# Mutating an antibody Fv against holo-[acyl-carrier-protein] synthase

Target sequence: MIIGIGSDLCDIRRIEKSLERFGDRFTHKVFTETERTRSERKPDRASSYAKRFAAKEACSKALGTGLKRGVHLAGMGVVNLPSGQPTMALTGGALERLKAMVPEGMEPVIHLSLTDDHPYAQAFVIIEALPKR

Starting Fv: VH: EVQLQESGPSLVKPSQTLSLTCSVTGDSVTSDFWSWIRKFPGNKLEYMGYIEDDGSTTYHPSLKSRISITRDTSKNQYYLQLNSVTTEDTATYYCARGSNIYWGQGTSVTVSS VL: DIVLTQSPATLSVTPGDSVSLSCRASQSVGSSLHWYQQKSHESPRLLIKYASTRLSGIPSRFSGSGSGTDFTLSINSVETEDFGMYFCQQSRKTPLTFGGGTKLEIK

Modelled complex:
């Protein structure tokens, strides 16, 4: 059953400005090492960071908290499955919130979709609860 | 070490489809970004597009109606298809990985009757 | 499309000279500008990313500067292996675009 949904639209140009002004200070504060490693290899890195920023915002909305109650940007990381398909890995307060949302006897599954069309990046997050195996 | 090698025909007739293969060794095509870039006579470079590890593609707008970049994970290869070629598509074609740190040797393609 | 204009088109120098290559963008690219070298019969080689970050293995005589619309690649004390083509490339906005190149040749 669906227990959370969130979406976000991020202006890539805002991310470009933060990269120019703050560089590594910005990226290390907001993004996980996995996200930075992947984004720095992309030919147009700002679009990659913007999609990941939108994913974190969308995830915080799907959790129902926003960036409050221990849910921080760095604790919601975009990762890729072996197939290349994106998903989210949560840590800290974000993970604790996710566990609290899941009914007894169930486990969470996070679905993530990312797209961009300059100057905008978009993310869509669905949190599902499924019976434990 | 990562290595890239372009392969395909060196001569293509106008109106046909140009099909090129990039063979990758030393890493998986599902673990990075993979680009096609071409160099025209006169030393002009064009970034044609790329495919991401999740299979999504980004193309040069002037090529979008006739370009396709695909991959085959079982062969560890990715491909360029360019439809309806003209003599203006005569160029050296390069495959490249990531932020363009690893490039193939390039393959020369002439479009002529 | 963002047009990158490189100047001069050809630069003739003697080994040991110091030179600067210019790249101008038709609109701001911030610091999303990169420099490549291509020698005869070789593939392009990335030298500098994001205006000023030199890649590992690139000699320290290469440096990049600039932001916005005006960018410079500098080569202190040109060596014989430095002769060839130099291209700038922007990654601010799709389509990704290259400059027309500067040929660095022996005088």
């Amino acid at each position: 059953m669906i227990i959370g949904i969130g979406s976000d639209l991020c202006d890539i140009r805002r991310i470009e400005k933060s990269l120019e002004r703050f560089g590594d200070r910005f990226t290390h504060k907001v993004f996980t090492e996995t996200e930075r490693t992947r984004s720095e290899r992309k030919p147009d890195r700002a679009s990659s960071y913007a999609k990941r920023f939108a994913a974190k915002e969308a995830c915080s909305k799907a959790l129902g908290t926003g960036l409050k109650r221990g849910v921080h940007l760095a604790g919601m990381g975009v990762v890729n499955l072996p197939s290349g398909q994106p998903t989210m890995a949560l840590t800290g307060g974000a993970l604790e919130r996710l566990k609290a949302m899941v009914p007894e006897g169930m486990e969470p599954v996070i679905h993530l979709s990312l797209t961009d069309d300059h100057p905008y990046a978009q993310a869509f997050v669905i949190i599902e609860a499924l019976p434990k195996r | 070490e990562v290595q890239l090698q372009e392969s395909g025909p060196s001569l293509v007739k106008p109106s046909q489809t140009l099909s090129l293969t990039c063979s990758v060794t030393g890493d998986s095509v599902t673990s990075d970004f993979w680009s096609w870039i071409r160099k025209f006579p006169g030393n002009k470079l064009e970034y044609m597009g790329y495919i991401e590890d999740d299979g999504s593609t980004t193309y040069h707008p002037s090529l979008k109606s006739r370009i396709s970049i695909t991959r085959d994970t079982s062969k560890n290869q990715y491909y360029l298809q360019l439809n309806s070629v003209t003599t203006e598509d005569t160029a050296t074609y390069y495959c490249a990985r990531g932020s363009n740190i690893y490039w193939g040797q390039g393959t020369s393609v002439t479009v002529s009757s | 499309d963002i047009v990158l204009t490189q100047s001069p088109a050809t630069l003739s120098v003697t080994p040991g000279d110091s030179v600067s290559l210019s790249c101008r963008a038709s609109q701001s690219v911030g610091s999303s500008l990169h420099w490549y070298q291509q020698k005869s019969h070789e593939s392009p080689r990335l030298l500098i990313k994001y205006a000023s970050t030199r890649l590992s293995g690139i000699p320290s005589r290469f440096s990049g500067s600039g932001s916005g619309t005006d960018f410079t690649l500098s080569i202190n004390s040109v060596e014989t292996e430095d002769f060839g083509m130099y291209f700038c490339q922007q990654s601010r906005k799709t389509p990704l675009t290259f400059g027309g190149g500067t040929k660095l040749e022996i005088k």

The site on the synthase includes a helix bearing R13, E16, K17 and E20, a largely basic stretch from R38 to R45 with a loop at K42, P43 and D44, and another loop bearing H118. Antibody residues are marked VH or VL and numbered sequentially along each chain; unmarked residues belong to the target.

All structures here are computed, and every change in binding reflects a prediction model's assessment of the interface, not a measurement. Each trial mutates the parent, meaning the best design so far.

## Trial 1: VH G98R

This mutation is predicted to diminish binding. VH G98, in CDR-H3, only grazes R41 and P43. The variant has no reliable pose, but a large cation plausibly fits poorly beside R41.

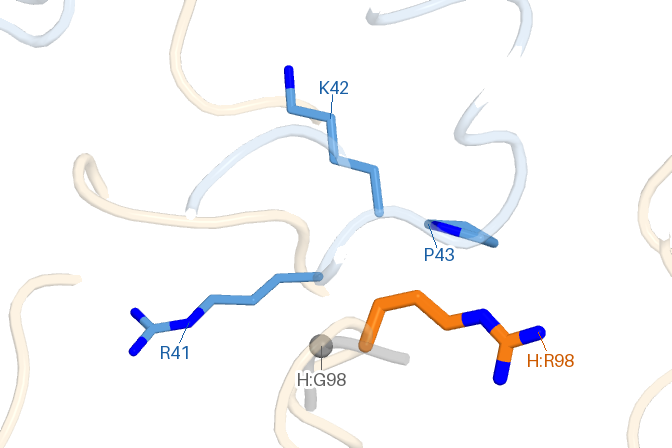
VH G98R near R41, K42 and P43, with the old residue gray, the new one orange and target residues blue. Throughout, dashed lines are the polar contacts of just the one model drawn; the discussion ignores those that don't recur across predictions.

## Trial 2: VH R97T and VL Y50D

The pair scores below the parent. VH R97 sits near the like-charged R41, while VL Y50, in CDR-L2, packs against R45 and hydrogen-bonds to it. The variant cannot be placed confidently; losing the ring may outweigh any relief of repulsion.

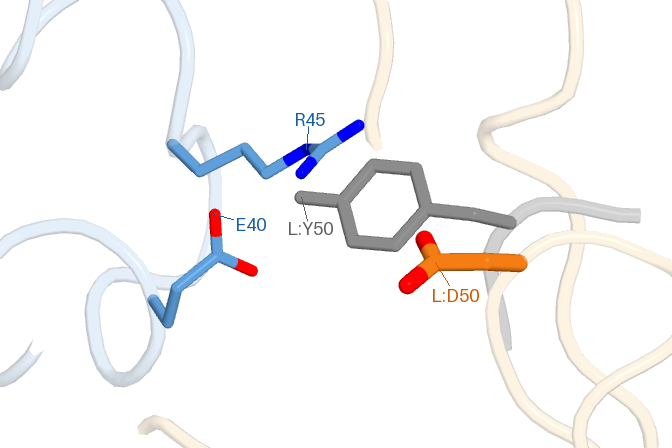
VL Y50D near E40 and R45.

## Trial 3: VH D32Y, VH F33M and VL Y50R

Predicted binding is sharply reduced, and the pose becomes uncertain. In CDR-H1, VH D32 forms a salt bridge with R41, and VH F33 lies against R38, R41, K42 and P43. Both are replaced just as VL R50 brings positive charge toward R45, so no single cause stands out.

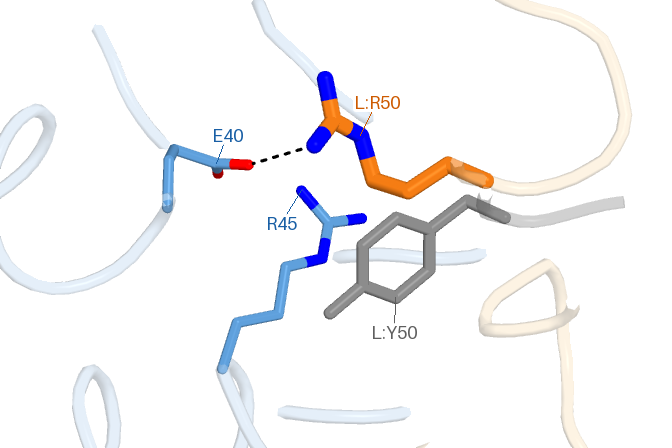
VL Y50R near E40 and R45.

## Trial 4: VH E52Q and VL Y50S

This variant scores below the parent. Glutamine removes the charge with which VH E52, in CDR-H2, pairs with K42 and K51, and serine removes the ring on R45. Without a dependable structure, either loss could be responsible.

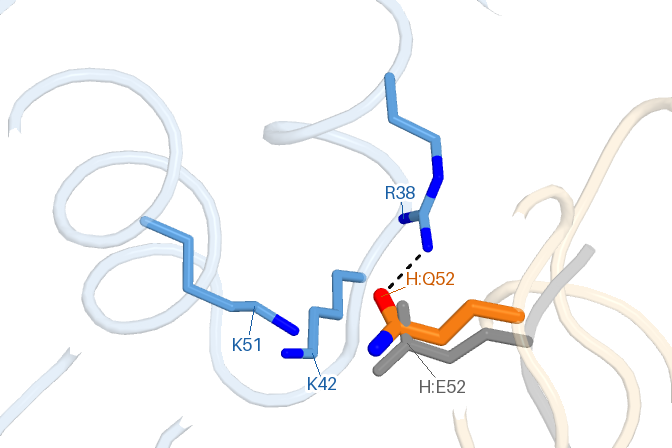
VH E52Q near R38, K42 and K51.

## Trial 5: VH S99K and VL S91T

Together these are predicted to diminish binding. Both serines hold the target's main chain: VH S99 bonds backbone to backbone with R41, and VL S91, in CDR-L3, hydrogen-bonds to P43. Larger side chains may crowd this close approach, though the new pose is unresolved.

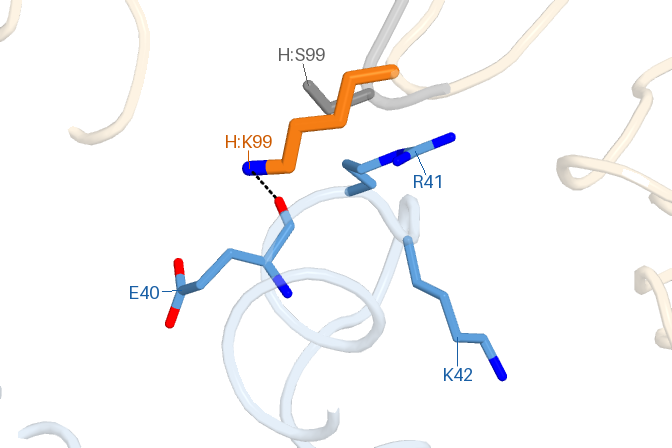
VH S99K near E40, R41 and K42.

## Trial 6: VH F33Y, VH E52Q and VL R92V

Predicted binding is essentially unchanged. VH Y33 keeps K42 and P43 but leaves R38 and R41, and VH Q52 hardly reaches the lysines. VL V92 still packs on E16 but gives up the arginine's salt bridges to E16 and E20, while VL L96 gains contact with P43. The lost ion pairs seem dispensable in this combination, which shifts suspicion in trial 4 toward VL Y50S.

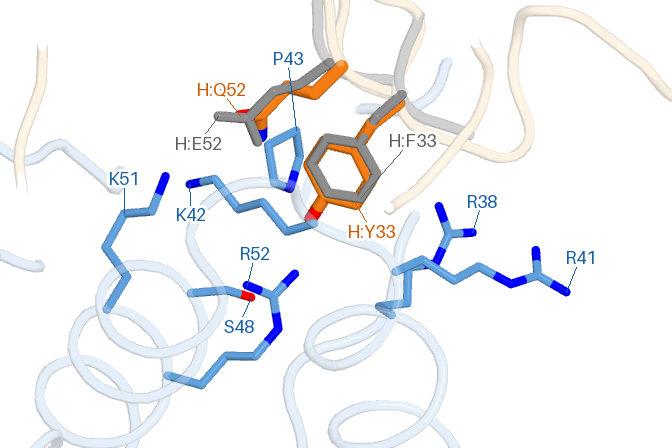
VH F33Y and VH E52Q near R38, R41, K42, P43 and K51.

## Trial 7: VH E52W, VL S91M and VL T94R

Predicted binding is reduced, with no trustworthy pose. The mutations enlarge the residues facing K42, P43 and, more distantly, D44. Crowding around this loop is a reasonable guess.

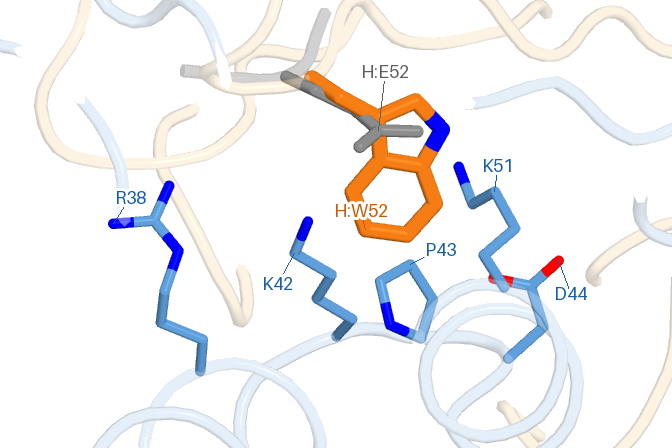
VH E52W near K42, P43, D44 and K51.

## Trial 8: VL K93E

The charge reversal scores level with the parent. VL K93 rests against H118, whereas the glutamate finds no lasting partner, so the lysine's contact appears to add little. The starting Fv remains the parent.

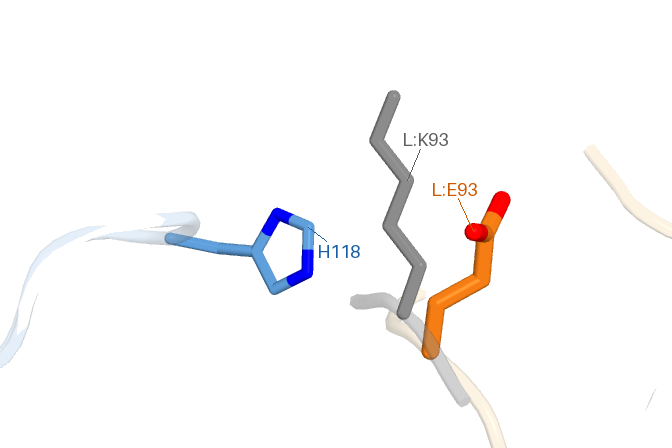
VL K93E near H118.

## Trial 9: VH S31W

Tryptophan here scores below the parent. VH S31 only brushes R41, and the variant has no settled pose. The contacts do not explain the loss.

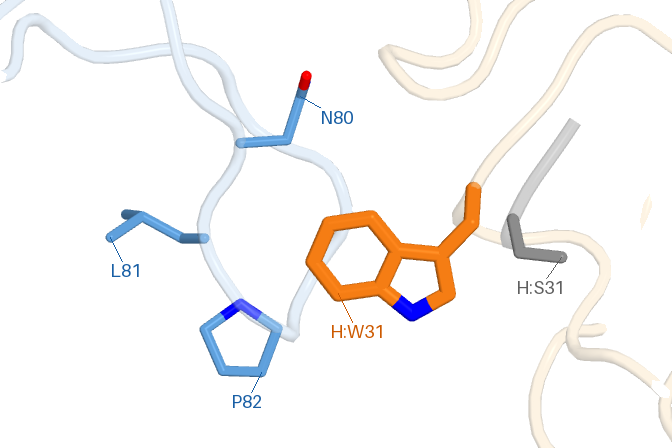
VH S31W near N80, L81 and P82.

## Trial 10: VH Y50K

This mutation is predicted to diminish binding greatly. VH Y50, in CDR-H2, packs against K42 and P43. The new pose is uncertain, but lysine probably costs twice, removing a flat surface for the proline and placing a cation beside K42.

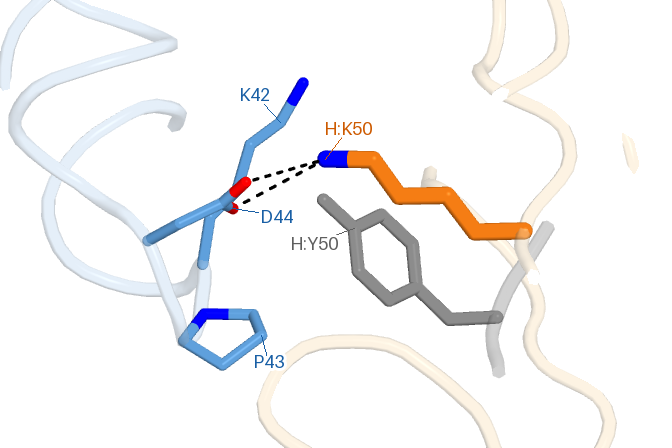
VH Y50K near K42, P43 and D44.

## Trial 11: VH R97S, VL S31P and VL Y50D

Predicted binding is reduced, and no convincing complex emerges. As in trial 2, the charge near R41 and the ring on R45 go together. Proline may also distort CDR-L1, where VL S31 skims E20. Every variant lacking VL Y50 has scored lower, though always with other mutations present.

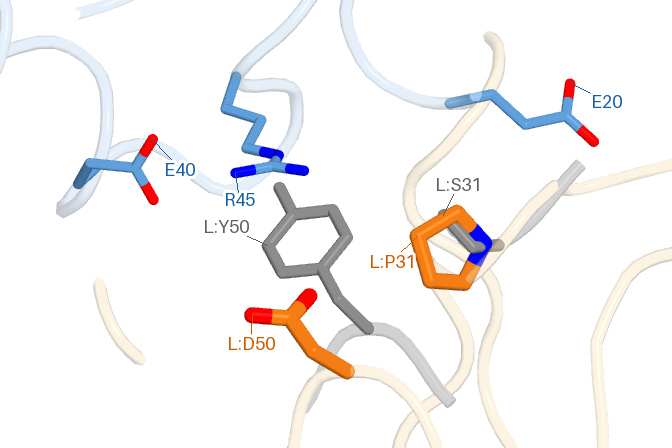
VL Y50D and VL S31P near E20, E40 and R45.

## Trial 12: VH F33S and VL G30Y

The pair scores far above the parent and replaces it. VH S33 keeps only the P43 contact of the phenylalanine. In CDR-L1, VL Y30 packs on E16 and E20, where glycine barely reached E20. VL S31 gains a hydrogen bond to E20, while VL S91 loses its bond to P43. Less bulk at the loop and more cover on the helix may both help, but their shares are unknown.

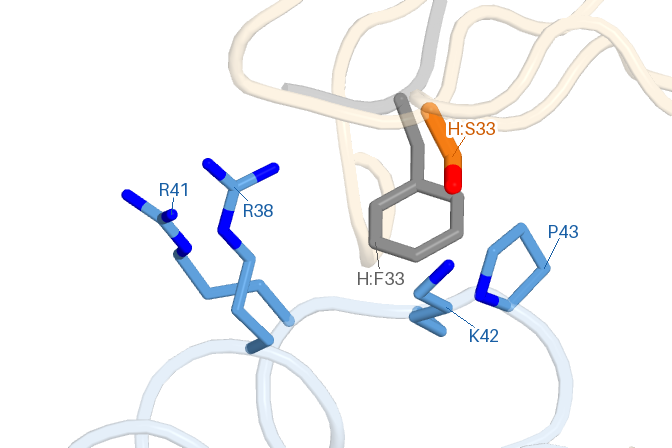
VH F33S near R38, R41, K42 and P43.

## Trial 13: VL R92T

Predicted binding is improved, and the mutation is carried forward. Threonine trades the arginine's salt bridge with E16 for a hydrogen bond and keeps the packing. VL S32 now bonds to E16 too, VL S31 packs on E20 and VH Y47 on P43. Meanwhile, VH D32 loses its salt bridge to R41, and VH T30 leaves P82 and S83. A shorter side chain may let the light chain settle better against the helix.

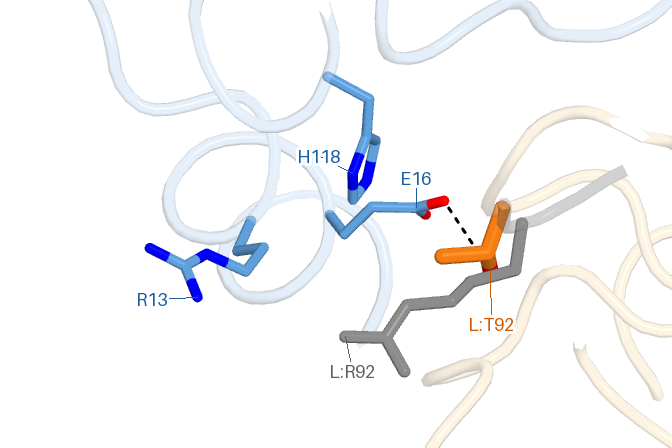
VL R92T near R13, E16 and H118.

## Trial 14: VH D54N and VH G98S

These leave predicted binding about the same and are not kept. Asparagine gives up the salt bridge from VH D54 to R38 and the packing on G84, while VH S98 gains packing on P43. VH S99 swaps its backbone bond to R41 for packing, and VH Y50 gains K42. Gains and losses may cancel. Position VH 98 appears to tolerate serine more readily than arginine.

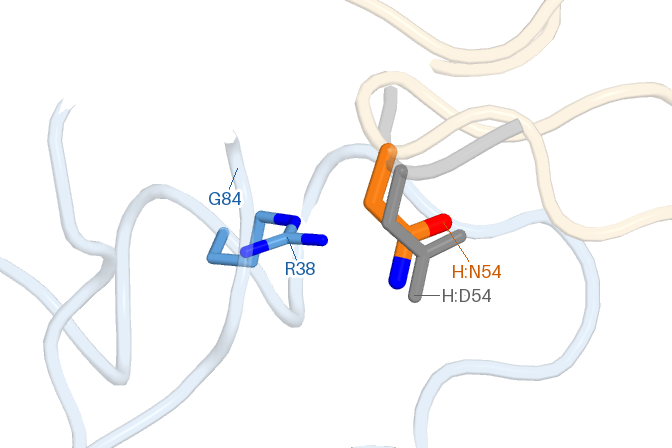
VH D54N near R38 and G84.

## Trial 15: VL Y30G, VL T92G and VL L96F

This variant scores on a par with the parent, which stays. The glycines give up the tyrosine's packing on R13, E16, K17 and E20 and the threonine's bond to E16. VL F96 reaches D44 as well as P43, and VH T30 regains P82 and S83. These gains may compensate, but VL Y30 is evidently not essential here, so it cannot simply be credited with trial 12.

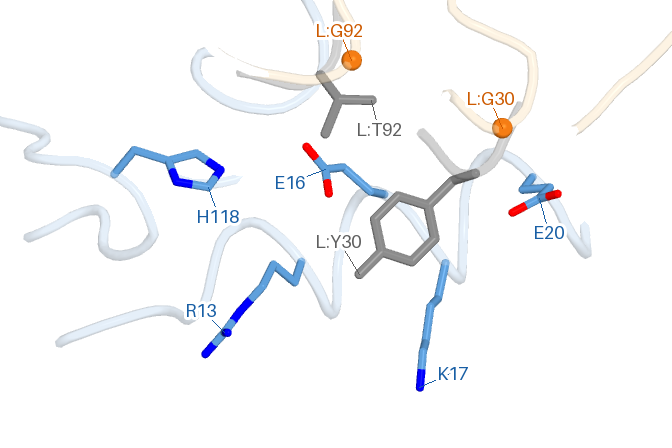
VL Y30G and VL T92G near R13, E16, K17, E20 and H118.

## Trial 16: VH D32W, VL K93E and VL T94M

The combination is predicted to boost binding and becomes the parent. VH W32 packs on R41 as the aspartate did, offering a broad ring well suited to arginine. VL E93 packs on H118 and adds a hydrogen bond, while VL M94, like the threonine, scarcely meets D44. VH S33 takes over the backbone bond to R41 from VH S99, adds a side-chain bond to that backbone, and packs on K42. VL K93E was neutral alone in an earlier parent, and no mutation can be singled out.

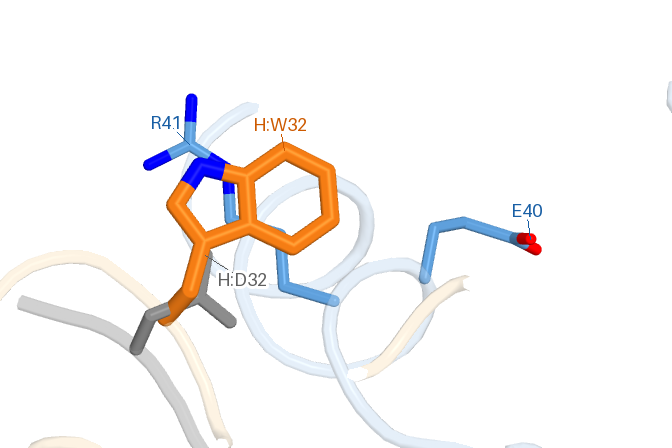
VH D32W near E40 and R41.

## Trial 17: VH S33N and VL S32Q

Predicted binding is greatly reduced, so the parent stands. VH N33 keeps K42 but loses the hydrogen bonds to R41, and VL Q32 loses the bond to E16. Nearby, VH Y50, VH E52 and VH D53 lose packing on D44, K42 and R38 respectively. One or both longer amides may disturb a fit that suits serine.

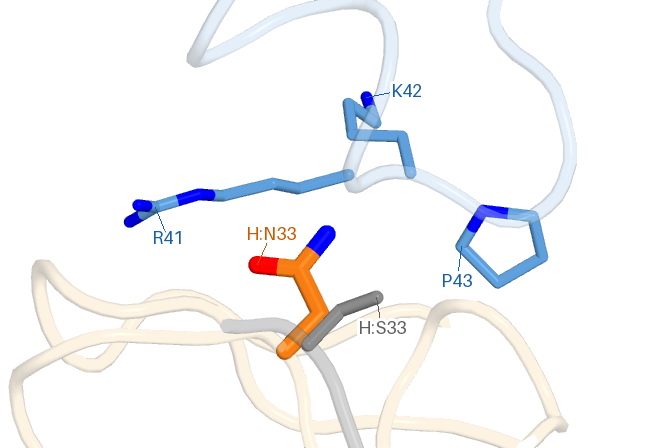
VH S33N near R41, K42 and P43.

## The final design

The best design comes from trial 16 and scores far above the start, with a confidently predicted interface. It carries VH D32W, VH F33S, VL G30Y, VL R92T, VL K93E and VL T94M.

Final Fv: VH: EVQLQESGPSLVKPSQTLSLTCSVTGDSVTSWSWSWIRKFPGNKLEYMGYIEDDGSTTYHPSLKSRISITRDTSKNQYYLQLNSVTTEDTATYYCARGSNIYWGQGTSVTVSS VL: DIVLTQSPATLSVTPGDSVSLSCRASQSVYSSLHWYQQKSHESPRLLIKYASTRLSGIPSRFSGSGSGTDFTLSINSVETEDFGMYFCQQSTEMPLTFGGGTKLEIK

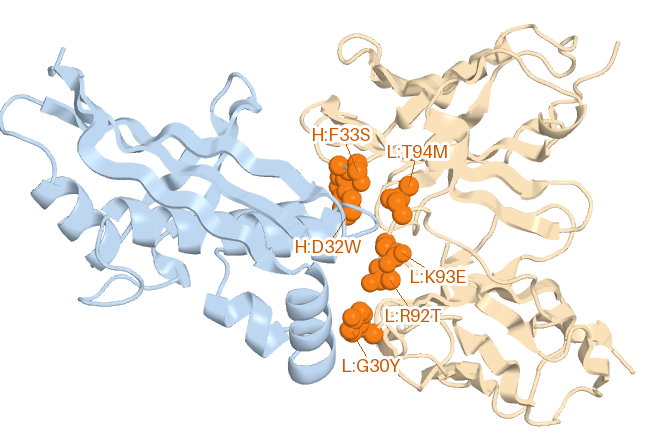
The final complex, with the target pale blue, the Fv pale orange and the mutated side chains as orange spheres.

## What this target wants from a binder

The predictions favor a close fit around R41 to R45. Aromatics supply the packing: VH Y50 on K42, P43 and D44, VL Y50 on R45, and VH W32 on R41. Of these, only VH Y50 is tested alone. Serines at VH 33 and VL 91 bond to the target's backbone, while VH Y47 and VL L96 flank P43. VH E52, VH D53 and VH D54 pair with K42 and R38, although variants neutralizing VH 52 or VH 54 can score level.

At E16, the predictions favor small hydroxyl side chains at VL 32 and VL 92, with threonine preferred to arginine at the latter. VL Y30 covers the helix but seems replaceable, and VL E93 offers H118 a hydrogen bond.

The predictions argue against new positive charge at VH 50 or VH 98 and against tryptophan at VH 31. Less certainly, because these mutations come in combinations, they discourage replacing VL Y50 or enlarging the serines that meet R41, P43 and E16.